Target, a resolvase/invertase-type recombinase catalytic domain-containing protein from Clostridia (possibly one domain of it): MKRVWIYSRIANAENLNDVYLIGQERSLKKLAEQHCFSIVGYSRDIGSGLNLNRKGLKEIENAISVNAIDTVIVKDMSRIGRNVFDVLSLLRDWKEQGIELLTADEL

Starting nanobody: QVQLVESGGGLVQAGGSLRLSCAASGFTVEDNNMYWYRQAPGKEREWVAAINDLDGSTEYADSVKGRFTISRDNAKNTVYLQMNSLKPEDTAVYYCYVFDDEPYWGQGTQVTVSA

Backbone model:
């Protein structure tokens, strides 16, 4: 049974931020339920993705540190970040800690 | 400043029920994902339940699903954990948790379930 964290990010859409974030979360929740994953928590960020210093990602790191999860689910890799080297470095660190990243297309 | 204060723990026989409360200050529970964790003696802390701030949906660890219910009272800024059909393996210190730029934990409340 995968213990999963659902992570969402949007670029700032002003008055539509909640609409877009809820949409990502609901879609990912349905995919996780279809695969019988155990959903531990949700976090989210509003920002361009140009760096990884975001509150929602820090919340994931804390969930990892308390051994709450083994999997992170996102819509696509761009939700993690727009800098390929930063994203690959993060994913390597997660893999070394036993954390798997899954995208909606893979599910 | 962020504070979480748990209460409602105690000694109960197997099959019994308890309701834990987590009074929050320094932030609004309605606007934050809220969580319950627990830690049994000699074991790692484990996640128990979550309530999502965006739509109020709830999630539970497999070990408590169907027996525990997380809820909130936004007017009282309080989160609850209703625990039914308690088992000895539920014996633990129960912690309320929120992440608001930093992780914040309550002091914990002891739940002891006797056979």
């Amino acid at each position: 049974m995968k213990r999963v964290w659902i992570y969402s990010r949007i670029a700032n859409a002003e008055n539509l931020n909640d609409v877009y974030l809820i949409g990502q979360e609901r879609s990912l929740k349905k995919l996780a339920e279809q695969h019988c994953f155990s959903i531990v928590g949700y976090s989210r960020d509003i920002g361009s993705g140009l760096n990884l210093n975001r509150k929602g990602l820090k919340e994931i790191e804390n969930a990892i540190s308390v051994n709450a999860i083994d999997t992170v689910i996102v819509k696509d890799m761009s939700r993690i970040g727009r800098n390929v080297f930063d994203v690959l470095s993060l994913l390597r660190d997660w893999k070394e800690q036993g954390i798997e990243l899954l995208t909606a297309d893979e599910l | 400043q962020v504070q979480l204060v748990e209460s409602g723990g105690g000694l109960v026989q197997a099959g019994g029920s308890l309701r834990l409360s987590c009074a929050a200050s320094g932030f609004t529970v309605e606007d934050n994902n809220m969580y319950w964790y627990r830690q049994a003696p000699g074991k790692e802390r484990e996640w128990v339940a979550a309530i999502n701030d965006l739509d109020g949906s709830t999630e539970y660890a497999d070990s408590v699903k169907g027996r525990f219910t997380i809820s909130r009272d936004n007017a009282k800024n309080t989160v609850y954990l209703q625990m039914n059909s308690l088992k000895p393996e539920d014996t633990a210190v129960y912690y309320c948790y929120v992440f608001d730029d930093e992780p914040y934990w309550g002091q914990g409340t002891q739940v002891t379930v006797s056979a």

The site spanned target strand residues Trp5, Gly41 and Tyr42, loop residues Ile39 and Val40, and neighboring helices. The nanobody's CDR1 lay against the strands, CDR2 reached target Glu25, Lys29 and Arg44, and CDR3 met the helical stretch from Lys55 to Asn62. Numbering is sequential along each chain, not by an antibody scheme. All structures and binding outcomes here were computed, not measured.

## Candidate 1

Mutating binder Glu59 to Phe, in CDR2, sharply lowered predicted affinity. The glutamate had formed a salt bridge with target Lys29 and a hydrogen bond to Tyr42. Phenylalanine can make neither, which may explain why no reliable complex emerged.

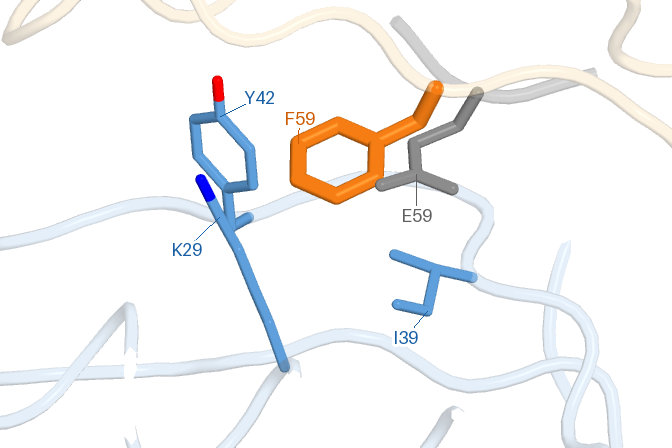
Binder Glu59 to Phe near target Lys29, Ile39 and Tyr42, with the old side chain gray, the new one orange and target residues blue. Each close-up shows one of several predicted models, with close polar atoms joined by dashes; the text goes by what most predictions agree on, which may be fewer bonds.

## Candidate 2

Binder Tyr97 to Leu, in CDR3, gave a poorer predicted binder. The tyrosine had only grazed target Asn62 and the mutant's placement was uncertain, so the contacts offered little explanation.

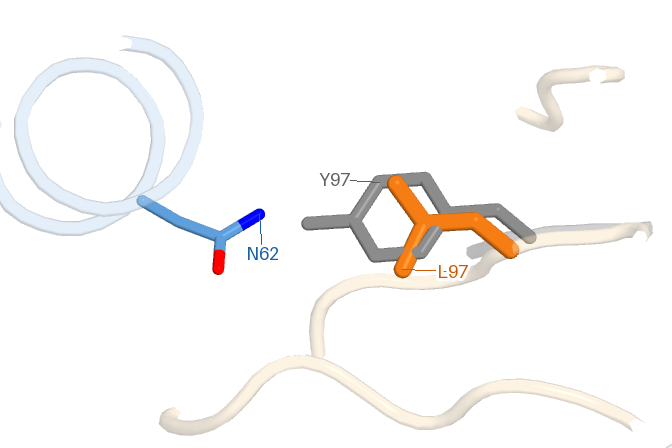
Binder Tyr97 to Leu near target Asn62.

## Candidate 3

With binder Asn52 to Ile, in CDR2, predicted affinity decreased steeply. The amide had hydrogen-bonded to target Glu25 and Arg44 while resting against Tyr42. A nonpolar side chain probably left those charged groups without a partner.

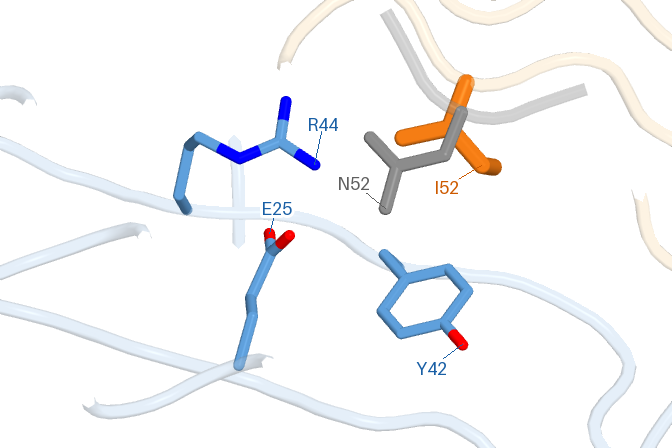
Binder Asn52 to Ile near target Glu25, Tyr42 and Arg44.

## Candidate 4

Binder Asp53 to Ser, in CDR2, increased predicted affinity and became the working design. A salt bridge with target Arg44 gave way to a hydrogen bond. Binder Leu54 gained contact with target Leu21, binder Asp55 paired with target Arg26, and binder Glu59 no longer sat close to the like-charged target Glu33. The smaller, neutral residue may have let the loop settle more favorably.

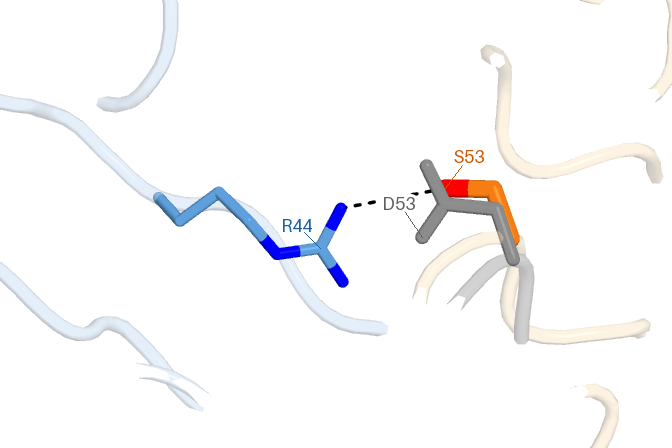
Binder Asp53 to Ser near target Arg44.

## Candidate 5

Binder Leu54 to Ile, in CDR2, made a much poorer predicted binder, with no dependable pose. Leucine had nestled against target Asp18, Leu21, Ile22 and Arg44. Isoleucine is similarly hydrophobic but branches closer to the backbone, suggesting that shape mattered.

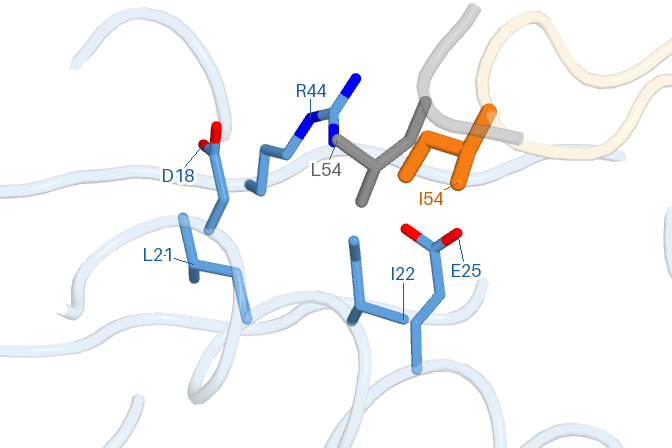
Binder Leu54 to Ile near target Asp18, Leu21, Ile22, Glu25 and Arg44.

## Candidate 6

Predicted affinity after binder Asn52 to Ser was far lower. Serine is polar, but was probably too short to replace the amide's bonds to target Glu25 and Arg44 or its contact with Tyr42.

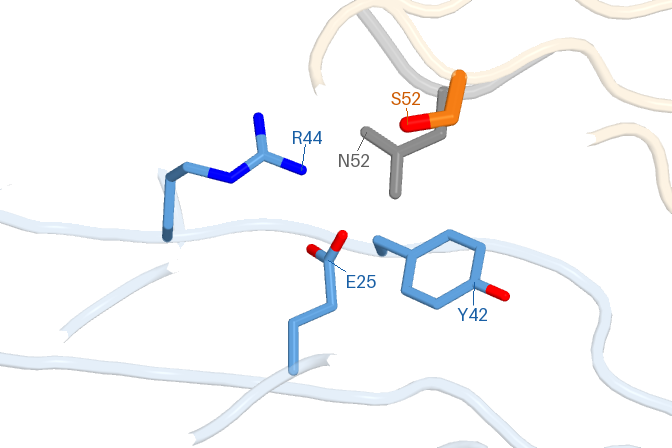
Binder Asn52 to Ser near target Glu25, Tyr42 and Arg44.

## Candidate 7

Changing binder Leu54 to Tyr greatly decreased predicted affinity. No trustworthy pose resulted, but a rigid ring may have been too bulky for leucine's space beside target Leu21 and Ile22.

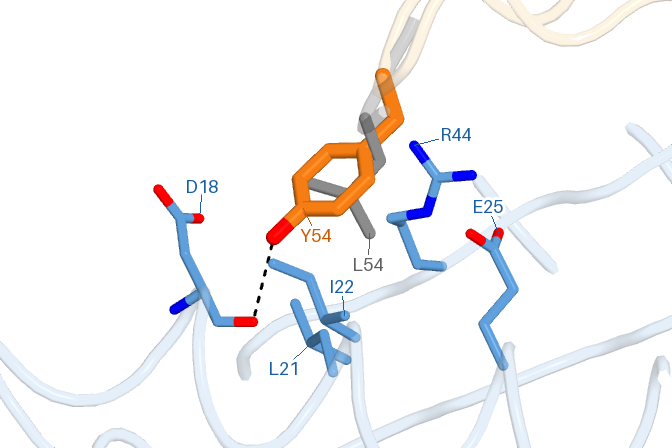
Binder Leu54 to Tyr near target Asp18, Leu21, Ile22, Glu25 and Arg44.

## Candidate 8

Binder Phe99 to His, in CDR3, was a far poorer predicted binder. The phenyl ring had lain across target Lys58, Glu59 and Asn62. Although these residues have polar tips, their carbon stems may suit a hydrophobic ring better than the smaller, polar imidazole.

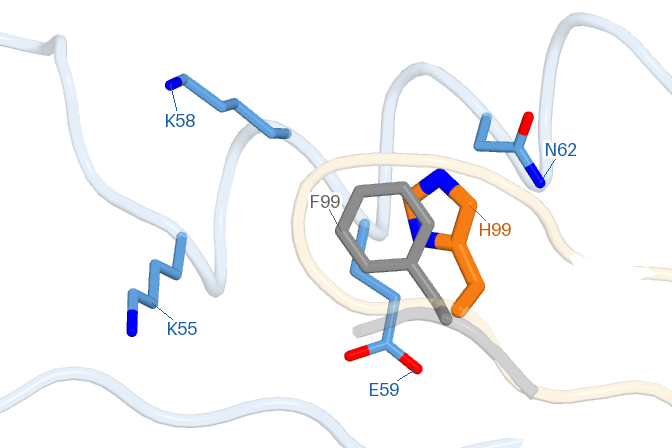
Binder Phe99 to His, overlaid on the earlier pose, near target Lys55, Lys58, Glu59 and Asn62.

## Candidate 9

With binder Asn52 to His, predicted affinity was higher, and the mutation joined Ser53 in the working design. Histidine gave up the bonds to target Glu25 and Arg44, instead hydrogen-bonding to the backbone of Ile39 and Val40 and packing against Ile39 and Tyr42. Binder Tyr35 gained contact with target Val40 but lost its bond to target Glu59, while binder Leu54 traded target Leu21 and Arg44 for Glu25.

The original partners were therefore replaceable. Position 52 seemed to need both reach and hydrogen bonding, a combination that isoleucine and serine lacked.

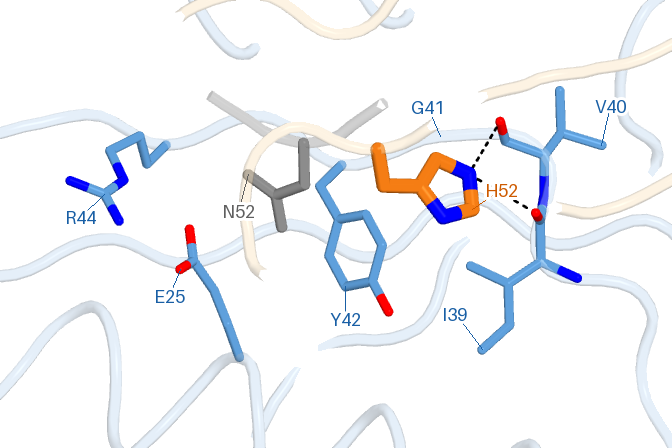
Binder Asn52 to His near target Glu25, Ile39, Val40, Tyr42 and Arg44.

## Candidate 10

Binder Tyr35 to Met, Leu54 to Met, Glu59 to Asp and Asp101 to Trp together gave a better predicted binder, and all were carried forward.

In CDR1, Met35 kept contact with target Trp5 and Val40 but not Gly41. Flexible Met54 stayed against target Glu25 and Tyr42 and left Ile22. Binder Glu59 had by then been hydrogen-bonding to target Ser38, whereas the shorter aspartate bonded to the Ile39 backbone. In CDR3, Trp101 exchanged a salt bridge with target Lys55 for broad packing along Arg54, Lys55 and Lys58, whose long side chains can suit an aromatic face.

Elsewhere, binder Asn33 gained a bond to target Glu59, and binder Trp47 and Tyr60 engaged target Ser38. Binder His52 lost its bond to target Val40, and binder Glu102 its salt bridge with target Lys58. This comparison could not apportion the gain among the mutations.

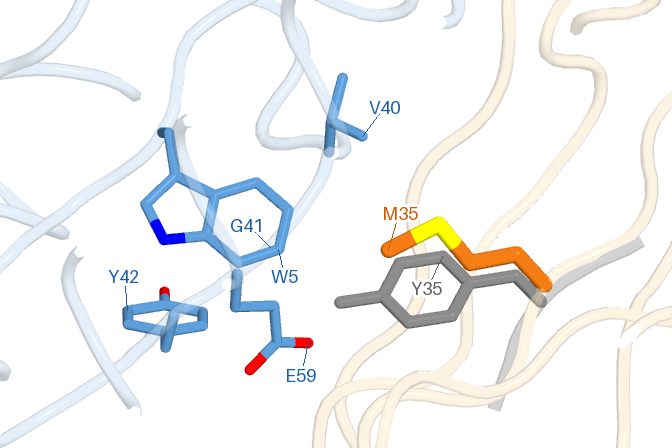
Binder Tyr35 to Met near target Trp5, Val40, Gly41, Tyr42 and Glu59.

## Candidate 11

Combining binder Asn33 to Ala, Ser53 to Met, Asp55 to Gln and Tyr97 to Leu lowered predicted affinity substantially. Asn33 had bonded to target Glu59 and the Tyr42 backbone, Asp55 had paired with target Lys29, and Tyr97 had come to bond with target Asn62. Ser53 only brushed target Tyr42. The combined loss of polar links was a plausible cause.

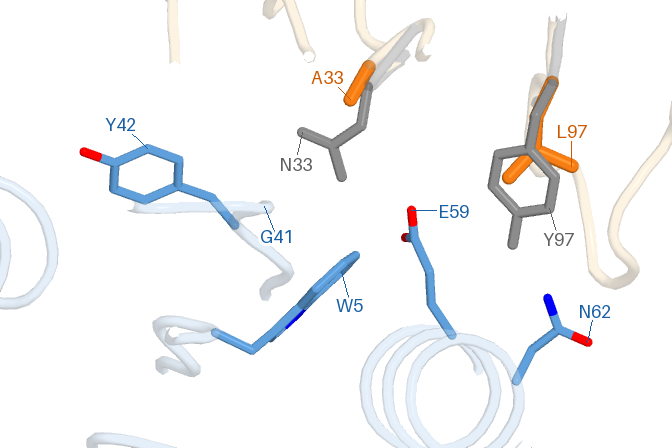
Binder Asn33 to Ala and Tyr97 to Leu, overlaid on the earlier pose, near target Trp5, Tyr42, Glu59 and Asn62.

## Candidate 12

Binder Met35 to Tyr, His52 to Tyr, Met54 to Phe and Trp101 to Asp produced a much poorer predicted binder. Positions 35 and 101 reverted to residues accommodated earlier, giving up tryptophan's packing on target Arg54, Lys55 and Lys58. Larger rings at 52 and 54 may have crowded target Tyr42, though no single cause was isolated.

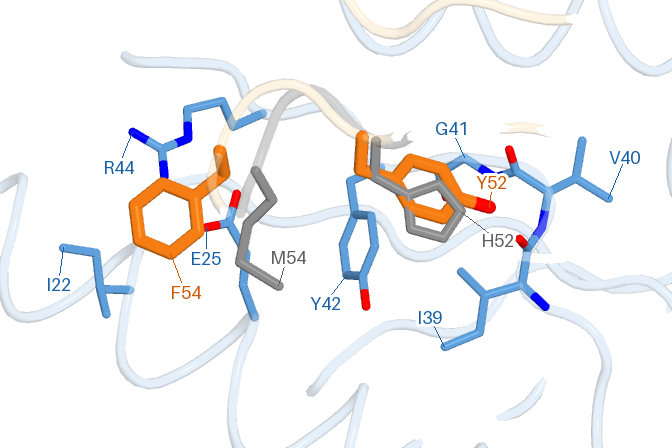
Binder Met54 to Phe and His52 to Tyr, overlaid on the earlier pose, near target Glu25, Ile39, Val40 and Tyr42.

## Candidate 13

With binder Ser57 to Thr, Asp59 to Asn, Asp100 to Tyr and Pro103 to Ala, predicted affinity decreased markedly. Ser57 had been marginal, but Asp59 had bonded to the target Ile39 backbone, Asp100 had paired with target Lys55, and Pro103 had rested on target Asn62. Removing the negative charges or loosening CDR3 could each have contributed.

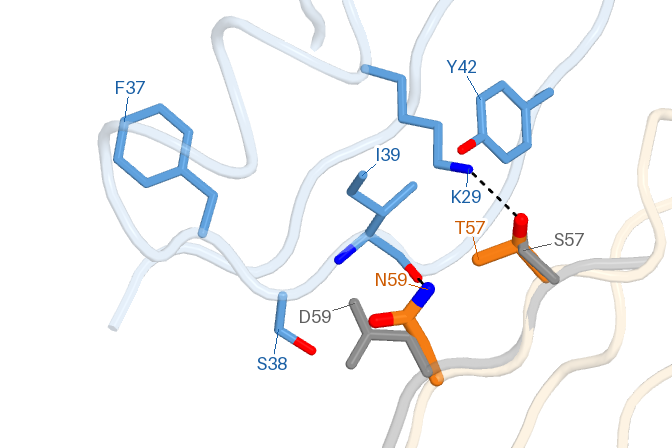
Binder Asp59 to Asn and Ser57 to Thr near target Lys29, Ser38, Ile39 and Tyr42.

## Candidate 14

Binder Asn33 to Arg, Met35 to Leu, Phe99 to Gly and Asp100 to Glu left predicted affinity far lower. Glycine removed the ring covering target Lys58, Glu59 and Asn62, and arginine may not have fitted asparagine's place by the target Tyr42 backbone. The milder changes, beside target Trp5 and Lys55, could not be judged separately.

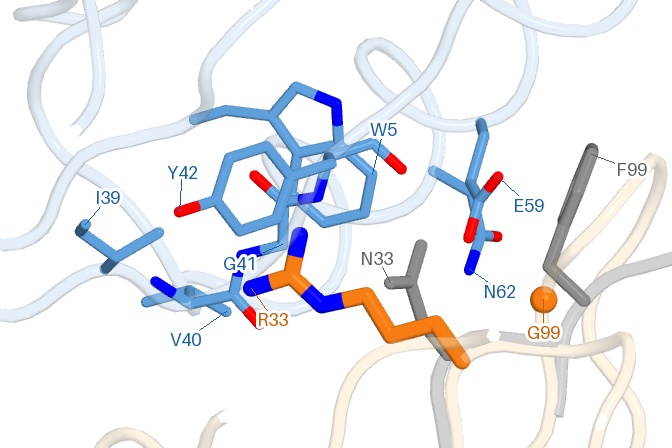
Binder Asn33 to Arg and Phe99 to Gly, overlaid on the earlier pose, near target Trp5, Tyr42, Glu59 and Asn62.

## Candidate 15

On its own, binder Tyr97 to Arg caused a large decrease in predicted affinity. Tyrosine had hydrogen-bonded to target Asn62. Since leucine had also fared poorly when that contact was slight, the ring itself may have mattered, perhaps by supporting CDR3.

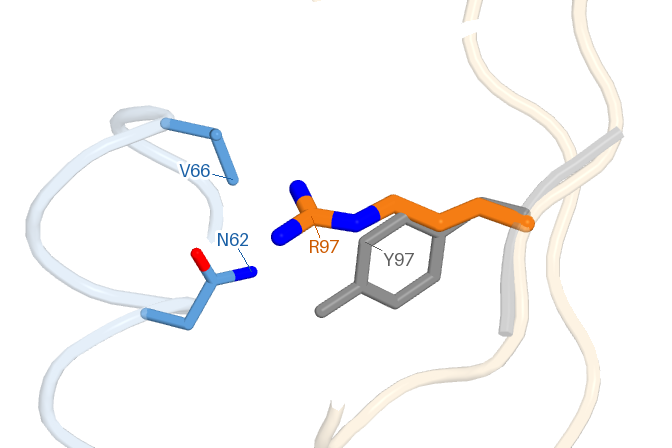
Binder Tyr97 to Arg, overlaid on the earlier pose, near target Asn62 and Val66.

## Candidate 16

The set of binder Ala50 to Ser, Asp59 to Ile, Tyr97 to Arg and Phe99 to Gln was a considerably poorer predicted binder. Arg97 had already been damaging alone. Isoleucine could not keep aspartate's bond to target Ile39, and glutamine removed the ring beside target Lys58. Ala50 had scarcely reached target Val40.

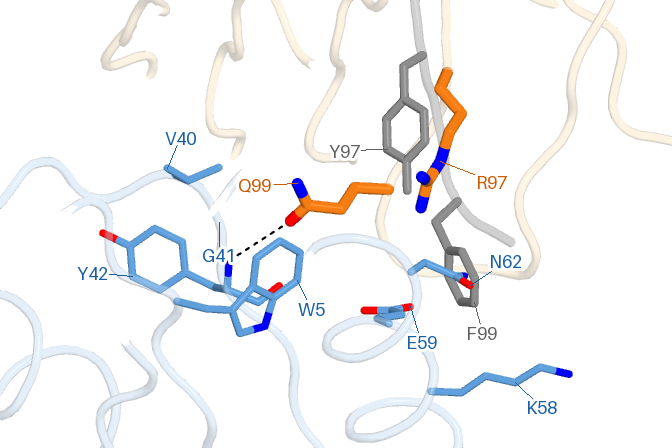
Binder Phe99 to Gln and Tyr97 to Arg near target Val40, Lys58, Glu59 and Asn62.

## Candidate 17

Returning binder Asp59 to Glu lowered predicted affinity. Glutamate still lay against target Ser38 and Ile39 but lost the Ile39 backbone bond, and binder Trp47, Tyr60 and Lys65 all lost contact with Ser38. New bonds from binder Glu44 to target Asn67 and binder His52 to target Val40 evidently did not compensate. With charge unchanged, the shorter side chain appeared to fit this loop better.

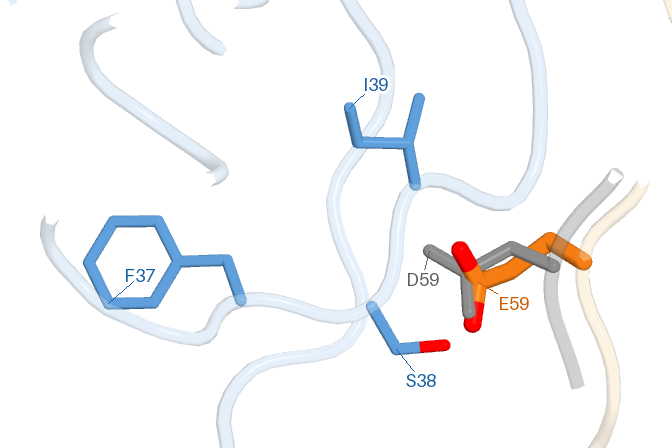
Binder Asp59 to Glu near target Phe37, Ser38 and Ile39.

## The final design

Candidate 10 was the best overall, a far better predicted binder than the start, with a confidently modelled interface. It carried Met35, Ser53, His52, Met54, Asp59 and Trp101.

Final nanobody: QVQLVESGGGLVQAGGSLRLSCAASGFTVEDNNMMWYRQAPGKEREWVAAIHSMDGSTDYADSVKGRFTISRDNAKNTVYLQMNSLKPEDTAVYYCYVFDWEPYWGQGTQVTVSA

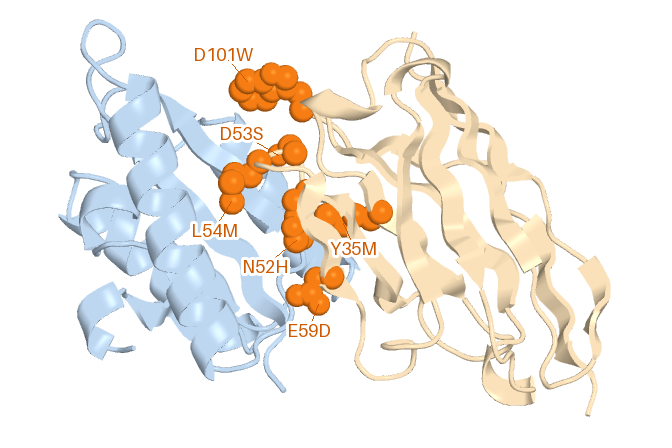
The final complex, with the target pale blue, the binder pale orange and side chains differing from the start as orange spheres.

## What the target wants

Along target Ser38 to Tyr42, the predictions favored side chains that hydrogen-bond to the backbone: histidine at binder 52 and a short aspartate at 59, accompanied by Asn33. A small, neutral serine was preferred to aspartate at 53. Binder Met35, Tyr37 and Trp47 supplied packing around target Trp5, Val40, Val66 and Ala68.

Against the target's Arg54 to Asn62 stretch, the predictions favored the aromatics at binder 97 and 99. Trp101 packed there too, although it, Met35 and Met54 were supported only as part of a group. Binder Asp55 and Asp100 paired with target Lys29 and Lys55, but were never changed alone.

The predictions argued against isoleucine or serine at binder 52, isoleucine or aromatic bulk at 54, phenylalanine at 59, and giving up Tyr97 or Phe99.